The target was a pectinesterase inhibitor domain-containing protein from Pentapetalae.

Target sequence: MGISNSKKTLILFQLILQLTLIHSAITPQSSTEFIKSSCSSTTYPRLCFSSLSVHANAIQTSPRLLATAALSVSLSSVKSTATQILKLSHSHGLPSRDVSALDDCLEELSDSVDSLAASISEMPKLRGTNFDLAMSNVQTWVSAALTDETTCSEGFQGKTVNGGVKGAVRTKIVNIAQLTSNALSLINRIADLH

Starting nanobody, numbered sequentially along the chain: QVQLVESGGGMVQPGGSLRLSCAASGFIFGFYRMSWVRRAPGKGPEWVSDISRIVFRTWYADSVKGRFTISRDNAKNTLYLQMNSLKPEDTALYYCARHQKTPDGRSLHWGQGTQVTVSS

Here is the predicted structure of the unmutated complex.
């Protein structure tokens, strides 16, 4: 009793469909659950997940790649915000006090850019025999970046900056500091588990 | 890659003027405080001037105050040094420098320099 060619073709199509569904559910679901679980111990778990889940393919289930992605997200956000502050500083009619506050914040954010970039470049060394030195370097530089970002955010508290401008800029700087804090938490977790 | 390329040097008589330019690439120019530094023959580096990012606050070495003017054009990624009332002691290789934070502390990223020679 043979199976017809039409039934064999349908059976094969059903098997291929099941395999593709299984592969899709396992691969992205596993990385996404790893990210969610890792983010649960950070200070800003919802921000951690929303900012990193879109990078699941690059992160897989690697704590080192997760922390590297978190640093990269922070770096991109710092650069974007600093560019907006720079454009804002060219606005006509800003009081000199507000321009000085923007300039001081740009100094802090440029320092953060440099520290975050150095930290990202150091992350691959966590796989090698120099783990302790590389971890100490990354922890120090990411902490410095967080301090710089926080200093910039505090520079807008209570100052006479245009209300709409102040609110939008401060919200972005607070968000950067939260991203960097989450990245530091993920880095510290690597150190704890090593 | 960060690049700083100076130009506008040359020979000039005492009391003359020159304008140096520095073309920046490989980084967001407007983010950084910039400097001019010079090195006279047989001497170490001497700081000349700094300029801030956006307020354009400027600082000068005492030896150049009133004669030199630092400026920047963030839209053109260019730093300038207008040098007036030049003296023989201003003869040096002039470097554009970017302030940066490295893991080891603060440092300067230097350009290649442009020669300024002030002589009769």
């Amino acid at each position: 009793m043979g199976i017809s060619n039409s039934k064999k073709t349908l059976i094969l199509f059903q098997l291929i469909l099941q395999l593709t569904l299984i592969h899709s559910a396992i691969t992205p679901q596993s990385s996404t659950e790893f990210i969610k679980s890792s983010c649960s111990s950070t200070t800003y778990p919802r921000l951690c997940f929303s900012s990193l889940s879109v990078h699941a393919n690059a992160i897989q289930t690697s704590p080192r790649l997760l922390a590297t992605a978190a640093l990269s997200v922070s770096l991109s956000s710092v650069k974007s915000t600093a560019t907006q502050i720079l454009k804002l500083s060219h606005s006509h009619g800003l009081p000199s006090r507000d321009v000085s506050a923007l300039d001081d914040c740009l100094e802090e954010l440029s320092d953060s850019v440099d520290s975050l970039a150095a930290s990202i470049s150091e992350m691959p060394k966590l796989r090698g025999t120099n783990f302790d030195l590389a971890m100490s370097n990354v922890q120090t530089w990411v902490s410095a970046a967080l301090t710089d970002e926080t200093t910039c955010s505090e520079g807008f508290q209570g100052k006479t900056v245009n209300g709409g401008v102040k609110g939008a800029v401060r919200t972005k700087i607070v968000n950067i500091a939260q991203l960097t804090s989450n990245a530091l938490s993920l880095i510290n977790r690597i150190a704890d588990l090593h | 890659q960060v690049q700083l390329v100076e130009s506008g040097g040359g020979m000039v008589q005492p009391g003359g003027s020159l304008r140096l330019s520095c073309a920046a690439s490989g980084f967001i120019f407007g983010f950084y405080r910039m400097s001019w530094v010079r090195r006279a023959p047989g001497k170490g580096p001497e700081w000349v001037s700094d300029i801030s990012r956006i307020v354009f606050r400027t600082w000068y070495a005492d030896s150049v105050k009133g004669r030199f003017t630092i400026s920047r054009d963030n839209a053109k990624n260019t730093l300038y040094l207008q040098m007036n009332s030049l003296k023989p002691e201003d003869t040096a290789l002039y470097y554009c420098a970017r302030h940066q934070k490295t893991p080891d502390g603060r440092s300067l990223h230097w350009g290649q320099g442009t020669q300024v020679t002030v002589s009769s």

Every structure and every effect on binding described here was computed rather than measured.

## Step 1: Arg106→Leu

Leucine replaced Arg106, a CDR3 residue that formed a salt bridge with target Asp111. Against the template (the best design so far, here the starting nanobody), the edit was predicted to give a poorer binder. No reliable complex emerged, but the loss of a charge pair was a plausible cause.

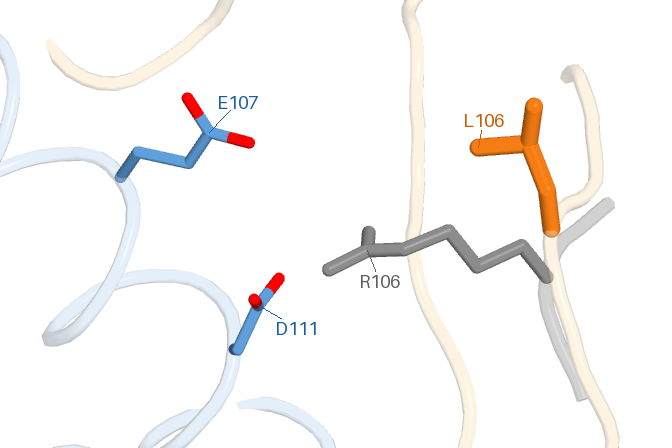
Arg106→Leu near target Glu107 and Asp111, with the old side chain gray, the new one orange and target residues blue. Dashes in these pictures mark polar contacts in a single prediction; the discussion ignores those that don't recur across predictions.

## Step 2: Ile54→His and Pro103→Trp

In CDR2, Ile54 lay against target Ser89, Leu102, Asp103 and Leu106, while Pro103 in CDR3 rested on target Trp141. When both were replaced, predicted binding worsened. The variant could not be placed with confidence, and neither edit could be blamed alone.

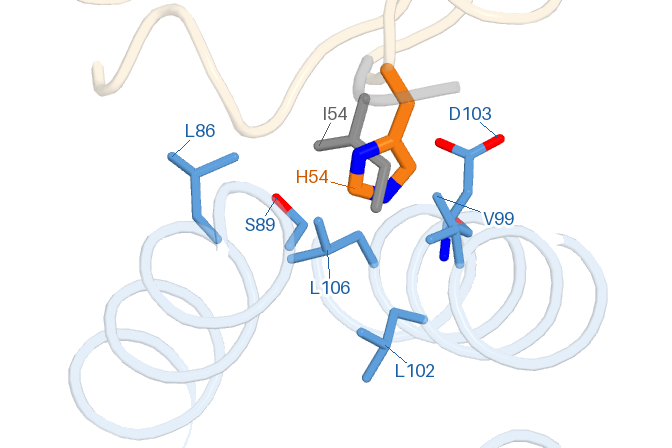
Ile54→His laid onto the template's pose, near target Ser89, Leu102, Asp103 and Leu106.

## Step 3: Phe31→Tyr

This edit added a hydroxyl to a CDR1 ring that touched target Lys79, Ala82 and Leu86. The direction of computed binding was downward. The binding geometry was uncertain, though a large ring with a polar tip may have suited this mostly nonpolar patch poorly.

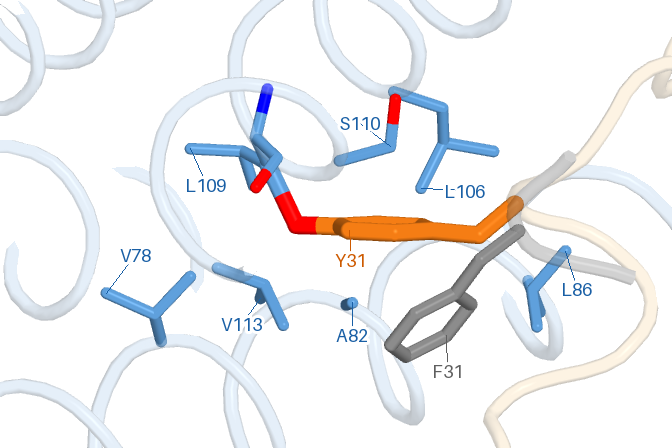
Phe31→Tyr among target Val78, Ala82, Leu86, Leu106 and Ser110.

## Step 4: Phe31→Ile

The same ring, against target Lys79, Ala82 and Leu86, gave way to a smaller, branched side chain. The edit was predicted to make a far better binder, which became the template.

Ile31 settled against target Ala82, Leu106 and Ser110. Elsewhere, binder Ile28 reached target Lys79, and binder Arg53 gained a salt bridge to target Asp103. A compact aliphatic group probably fitted between the target's helices better than either aromatic ring.

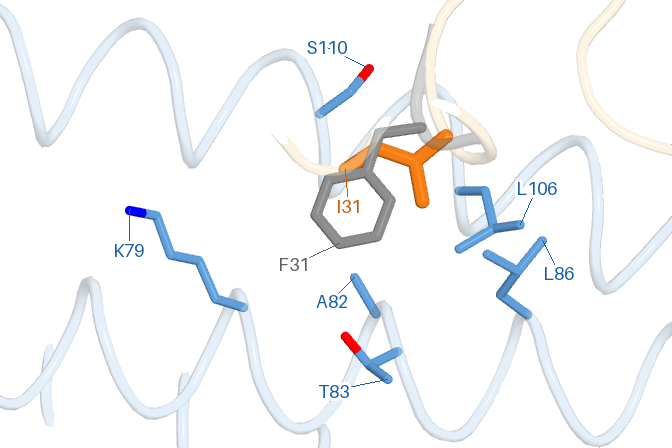
Phe31→Ile with target Lys79, Ala82, Leu86, Leu106 and Ser110.

## Step 5: Ile54→His

In the new template, Ile54 contacted target Ser89, Val99, Leu102, Asp103 and Leu106. With histidine as the only edit, modelled binding worsened sharply.

His54 hydrogen-bonded to target Asp103 and touched Ser89 and His90, but lost the valine and both leucines. Binder Ile31 also parted from target Leu106. The polar bond apparently could not repay the lost hydrophobic packing.

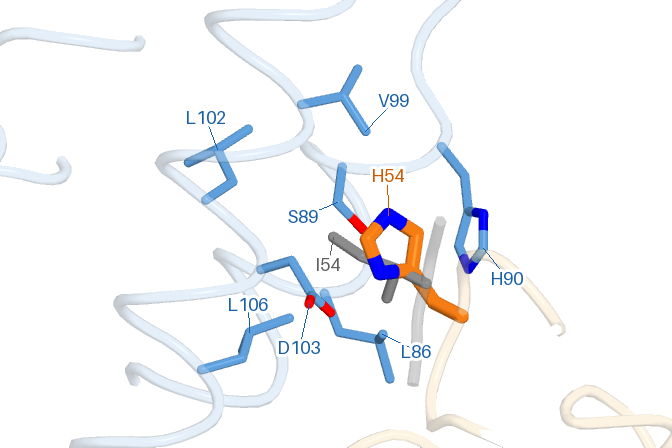
Ile54→His with target Ser89, His90, Val99, Leu102, Asp103 and Leu106.

## Step 6: Arg53→Gly

Arg53 in CDR2 lay along target Leu106 and formed salt bridges with Asp103 and Glu107. Removing its side chain moved predicted binding downward.

Gly53 only grazed target Asp103, and binder Ile54 lost target Val99. Binder Ser52 gained a hydrogen bond to target Asp103, and binder Arg57 a salt bridge to target Asp104, but in this version of the loop they seemed insufficient compensation.

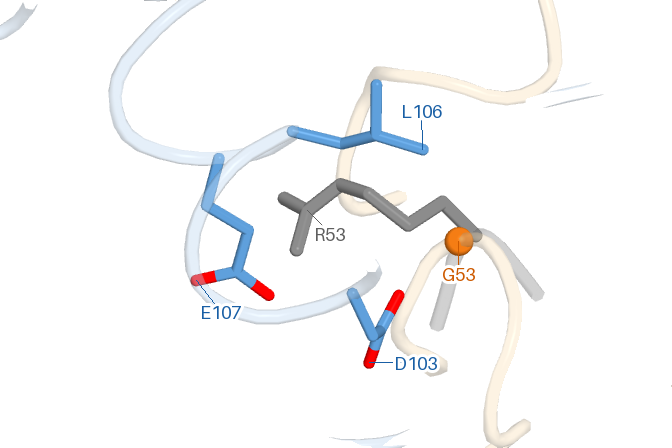
Arg53→Gly beside target Asp103, Leu106 and Glu107.

## Step 7: Val55→His and Arg106→Asn

Val55 in CDR2 touched target Asp103, and Arg106 paired with target Asp111. Relative to the template, the two edits were predicted to leave a much poorer binder.

His55 met target Val99, while Asn106 found no lasting partner. The salt bridges from binder Arg53 to target Asp103 and from binder Lys101 to target Asp148 also disappeared. Lost charge pairing probably mattered, although the edits' shares could not be separated.

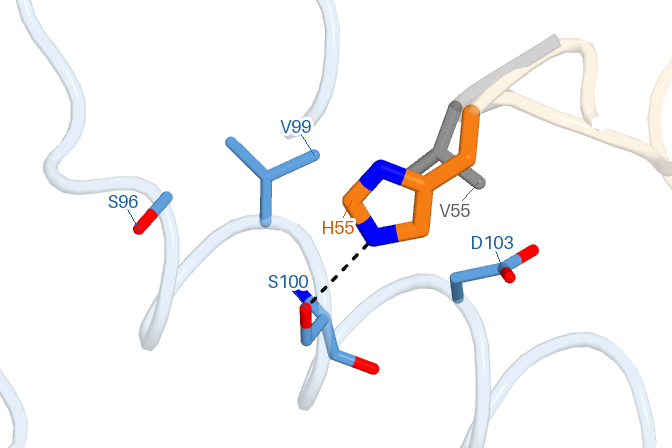
Val55→His near target Ser96, Val99, Ser100 and Asp103.

## Step 8: Ser52→Thr

Ser52 in CDR2 had no stable contact with the target. With threonine there, predicted binding improved, and the edit joined Ile31 in the template.

Thr52 merely brushed target Asp103, and binder Arg98 lost a salt bridge to target Asp114, so the contacts did not readily explain the gain. The branched side chain may have steadied the loop.

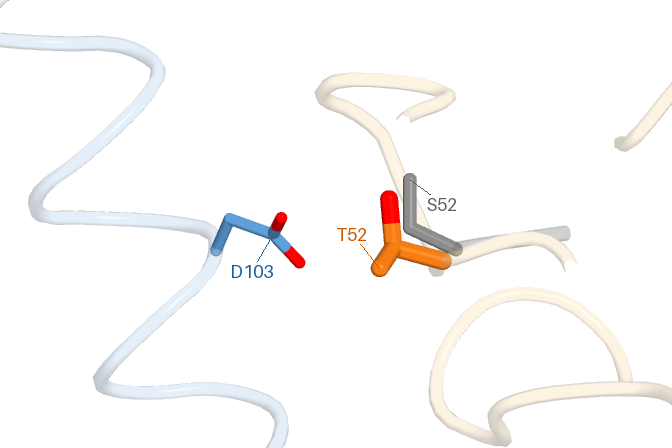
Ser52→Thr beside target Asp103.

## Step 9: Gly30→Ala and Arg53→Gly

Gly30 in CDR1 lay just within reach of target Leu86 and Leu106, while Arg53 engaged target Asp103, Leu106 and Glu107. Together, the edits sent computed binding steeply downward.

Ala30 rested on target Leu86, Gly53 kept only a faint contact with target Asp103, and binder Arg98 regained its bridge to target Asp114. Alanine may have disturbed a backbone shape that favored glycine, but its effect was not isolated from the loss of arginine.

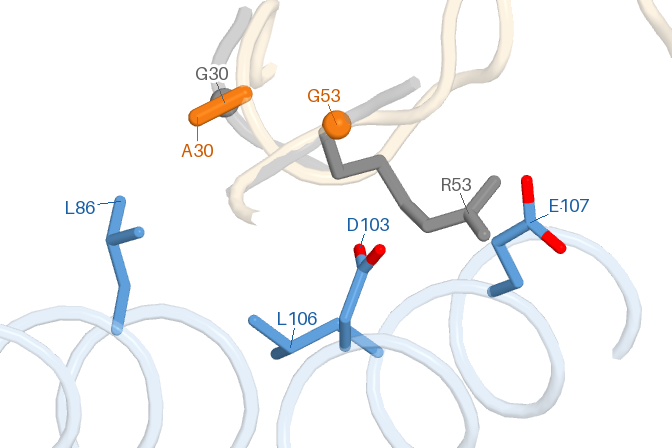
Gly30→Ala and Arg53→Gly with target Leu86, Asp103, Leu106 and Glu107.

## Step 10: Gly30→Leu and Arg106→Tyr

Gly30 skimmed target Leu86 and Leu106, and Arg106 formed its salt bridge with target Asp111. The double variant was predicted to be a far poorer binder than the template.

Leu30 contacted target Ala82, Leu86 and Leu106, while Tyr106 hydrogen-bonded to target Asp111. Binder Ile31 exchanged target Ala82 for Val113. Leucine may have displaced its neighbor, or neutral tyrosine may have been a poor substitute for the charge.

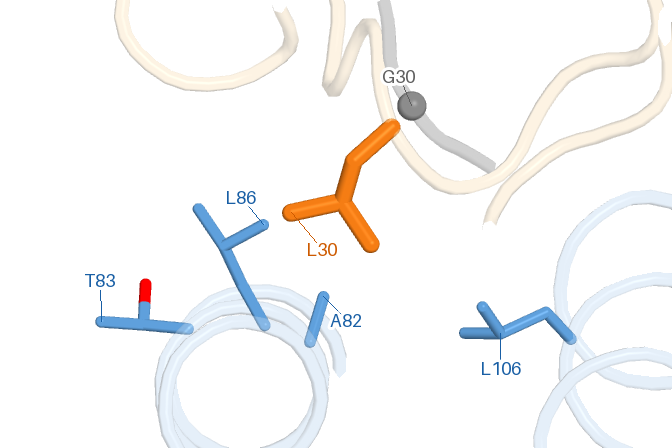
Gly30→Leu with target Ala82, Thr83, Leu86 and Leu106.

## Step 11: Val55→Ala

Val55 now lay against target Val99 and Asp103. When it was trimmed to alanine, modelled binding worsened greatly.

Ala55 made no persistent contact. Binder Phe56 reached target Val99, but binder Ile54 lost target Leu102 and Leu106. In this template, valine seemed to help keep Ile54 seated.

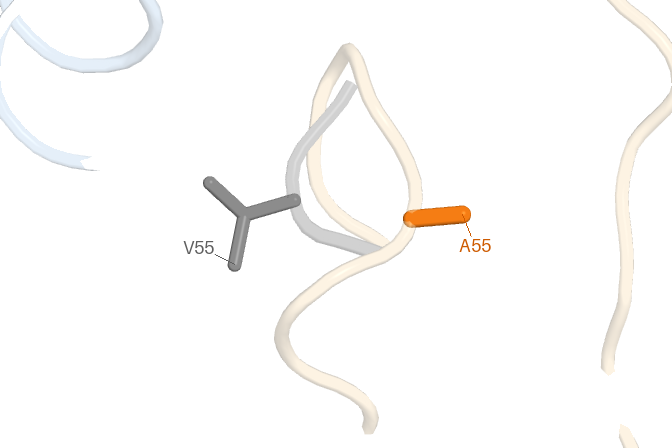
Val55→Ala, with the template laid onto the new pose and no target residue near enough to draw.

## Step 12: Arg53→Gly and Val55→Ala

This step shortened both Arg53, which engaged target Asp103, Leu106 and Glu107, and Val55, which touched target Val99 and Asp103. The direction of predicted binding was upward, and both edits entered the template.

Gly53 scarcely reached target Asp103 and Ala55 had no steady partner, but binder Thr52 gained a hydrogen bond to that aspartate. Each edit had been unfavorable alone, although Arg53→Gly was tested singly only with Ser52. The contacts did not fully explain the reversal; perhaps the two small residues together let CDR2 settle differently.

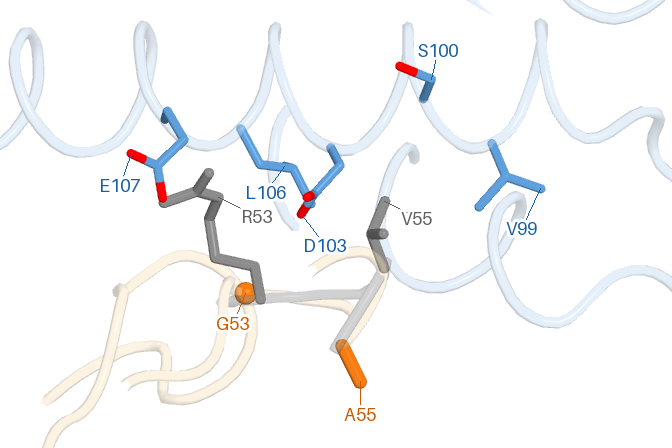
Arg53→Gly and Val55→Ala with target Val99, Ser100, Asp103, Leu106 and Glu107.

## Step 13: Phe56→Asn

Phe56 in CDR2 covered target Val99, Ser100 and Asp103. Asparagine was predicted to leave binding about unchanged, and the template kept phenylalanine.

Asn56 still touched target Val99 and Asp103, although binder Thr52 lost its hydrogen bond and binder Ile31 lost target Leu86. The aromatic ring therefore appeared dispensable.

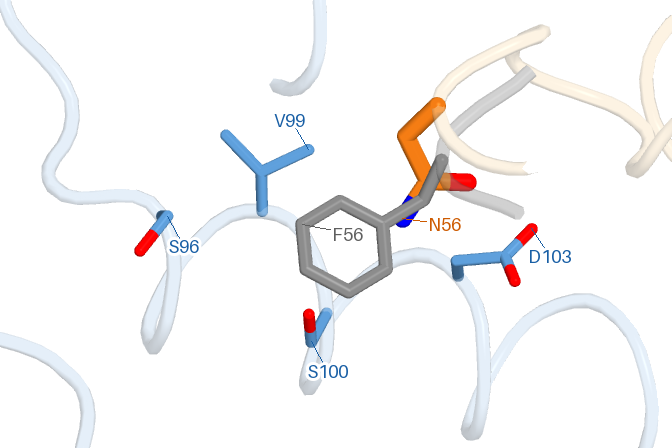
Phe56→Asn near target Ser96, Val99, Ser100 and Asp103.

## Step 14: Gly30→Tyr and Arg106→His

Gly30 still bordered target Leu86 and Leu106, and Arg106 still paired with target Asp111. As a consequence of the two edits, computed binding worsened.

Tyr30 lay on target Ala82 and Leu86 and hydrogen-bonded to Thr83. His106 hydrogen-bonded to target Asp111, and binder Arg33 gained a salt bridge to target Glu107. However, binder Ile31 lost target Ala82 and Leu86. Competition for that patch, the lost arginine charge, or both could have outweighed the additions.

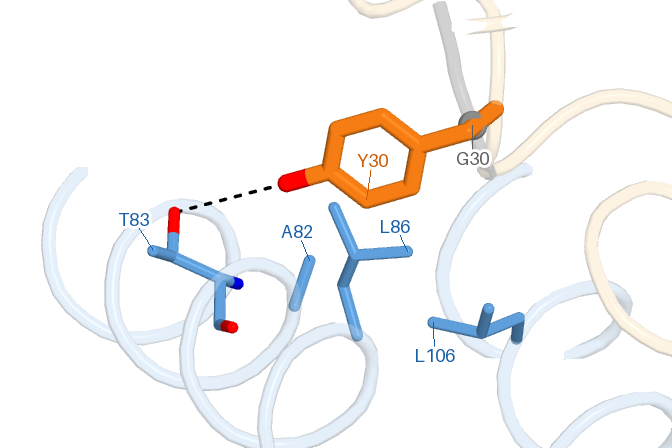
Gly30→Tyr with target Ala82, Thr83, Leu86 and Leu106.

## Step 15: Ile31→Asn and Gln100→His

Ile31 nestled among target Ala82, Leu86, Leu106 and Ser110, whereas Gln100 in CDR3 made only glancing contact with target Asp114. Predicted binding fell steeply, and no dependable complex was obtained. Placing an amide in a hydrophobic patch was a likely cause, though His100 may have contributed.

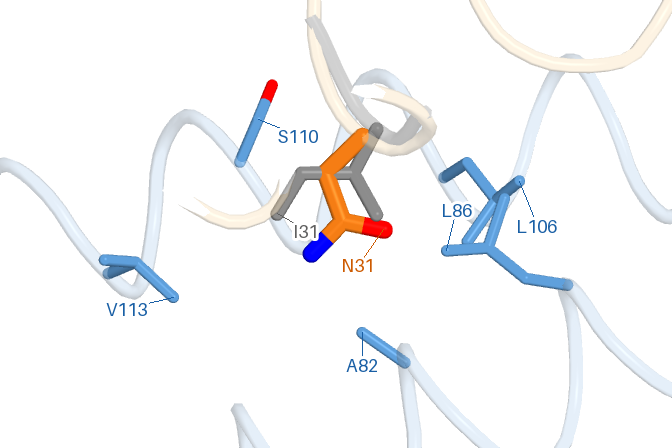
Ile31→Asn laid onto the template's pose, near target Ala82, Leu86, Leu106 and Ser110.

## What the predictions favored

The best design came from step 12. It carried Phe31→Ile, Ser52→Thr, Arg53→Gly and Val55→Ala, and was predicted to bind far better than the starting nanobody.

Final sequence: QVQLVESGGGMVQPGGSLRLSCAASGFIFGIYRMSWVRRAPGKGPEWVSDITGIAFRTWYADSVKGRFTISRDNAKNTLYLQMNSLKPEDTALYYCARHQKTPDGRSLHWGQGTQVTVSS

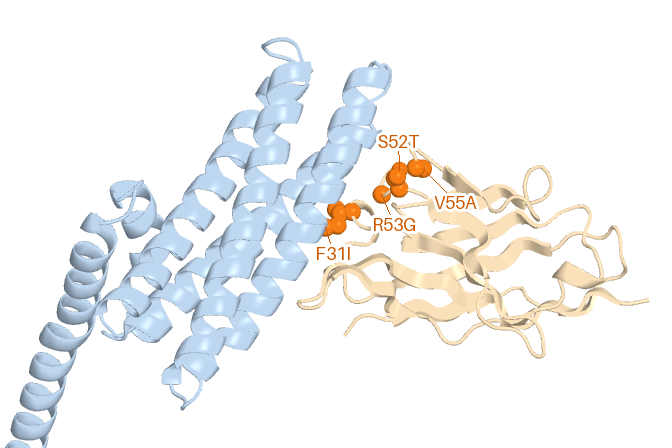
The final complex, with the target pale blue, the binder pale orange and side chains that differ from the start as orange spheres.

On this helical surface, the predictions favored two aliphatic anchors: Ile31 against target Ala82, Leu86, Leu106 and Ser110, and Ile54 against target Ser89, Leu102 and Asp103. Around them, polar and basic groups met the target's aspartates. Binder Arg106 paired with Asp111 and binder Lys101 with Asp148, while binder Thr52 and Tyr32 hydrogen-bonded to Asp103 and Asp114, respectively. Binder Pro103 rested on target Trp141, although its role, like those of Tyr32 and Lys101, was never tested alone.

The predictions disfavored aromatic rings at binder position 31, histidine at 54 and leucine at 106. Every variant that replaced Gly30, or put another residue at 106, also fared worse, but those edits always came in pairs. Position 56 tolerated a smaller polar residue. Overall, the modelled interface favored keeping both isoleucines uncrowded, a positive charge at 106 and threonine at 52, with small residues introduced at 53 and 55 together.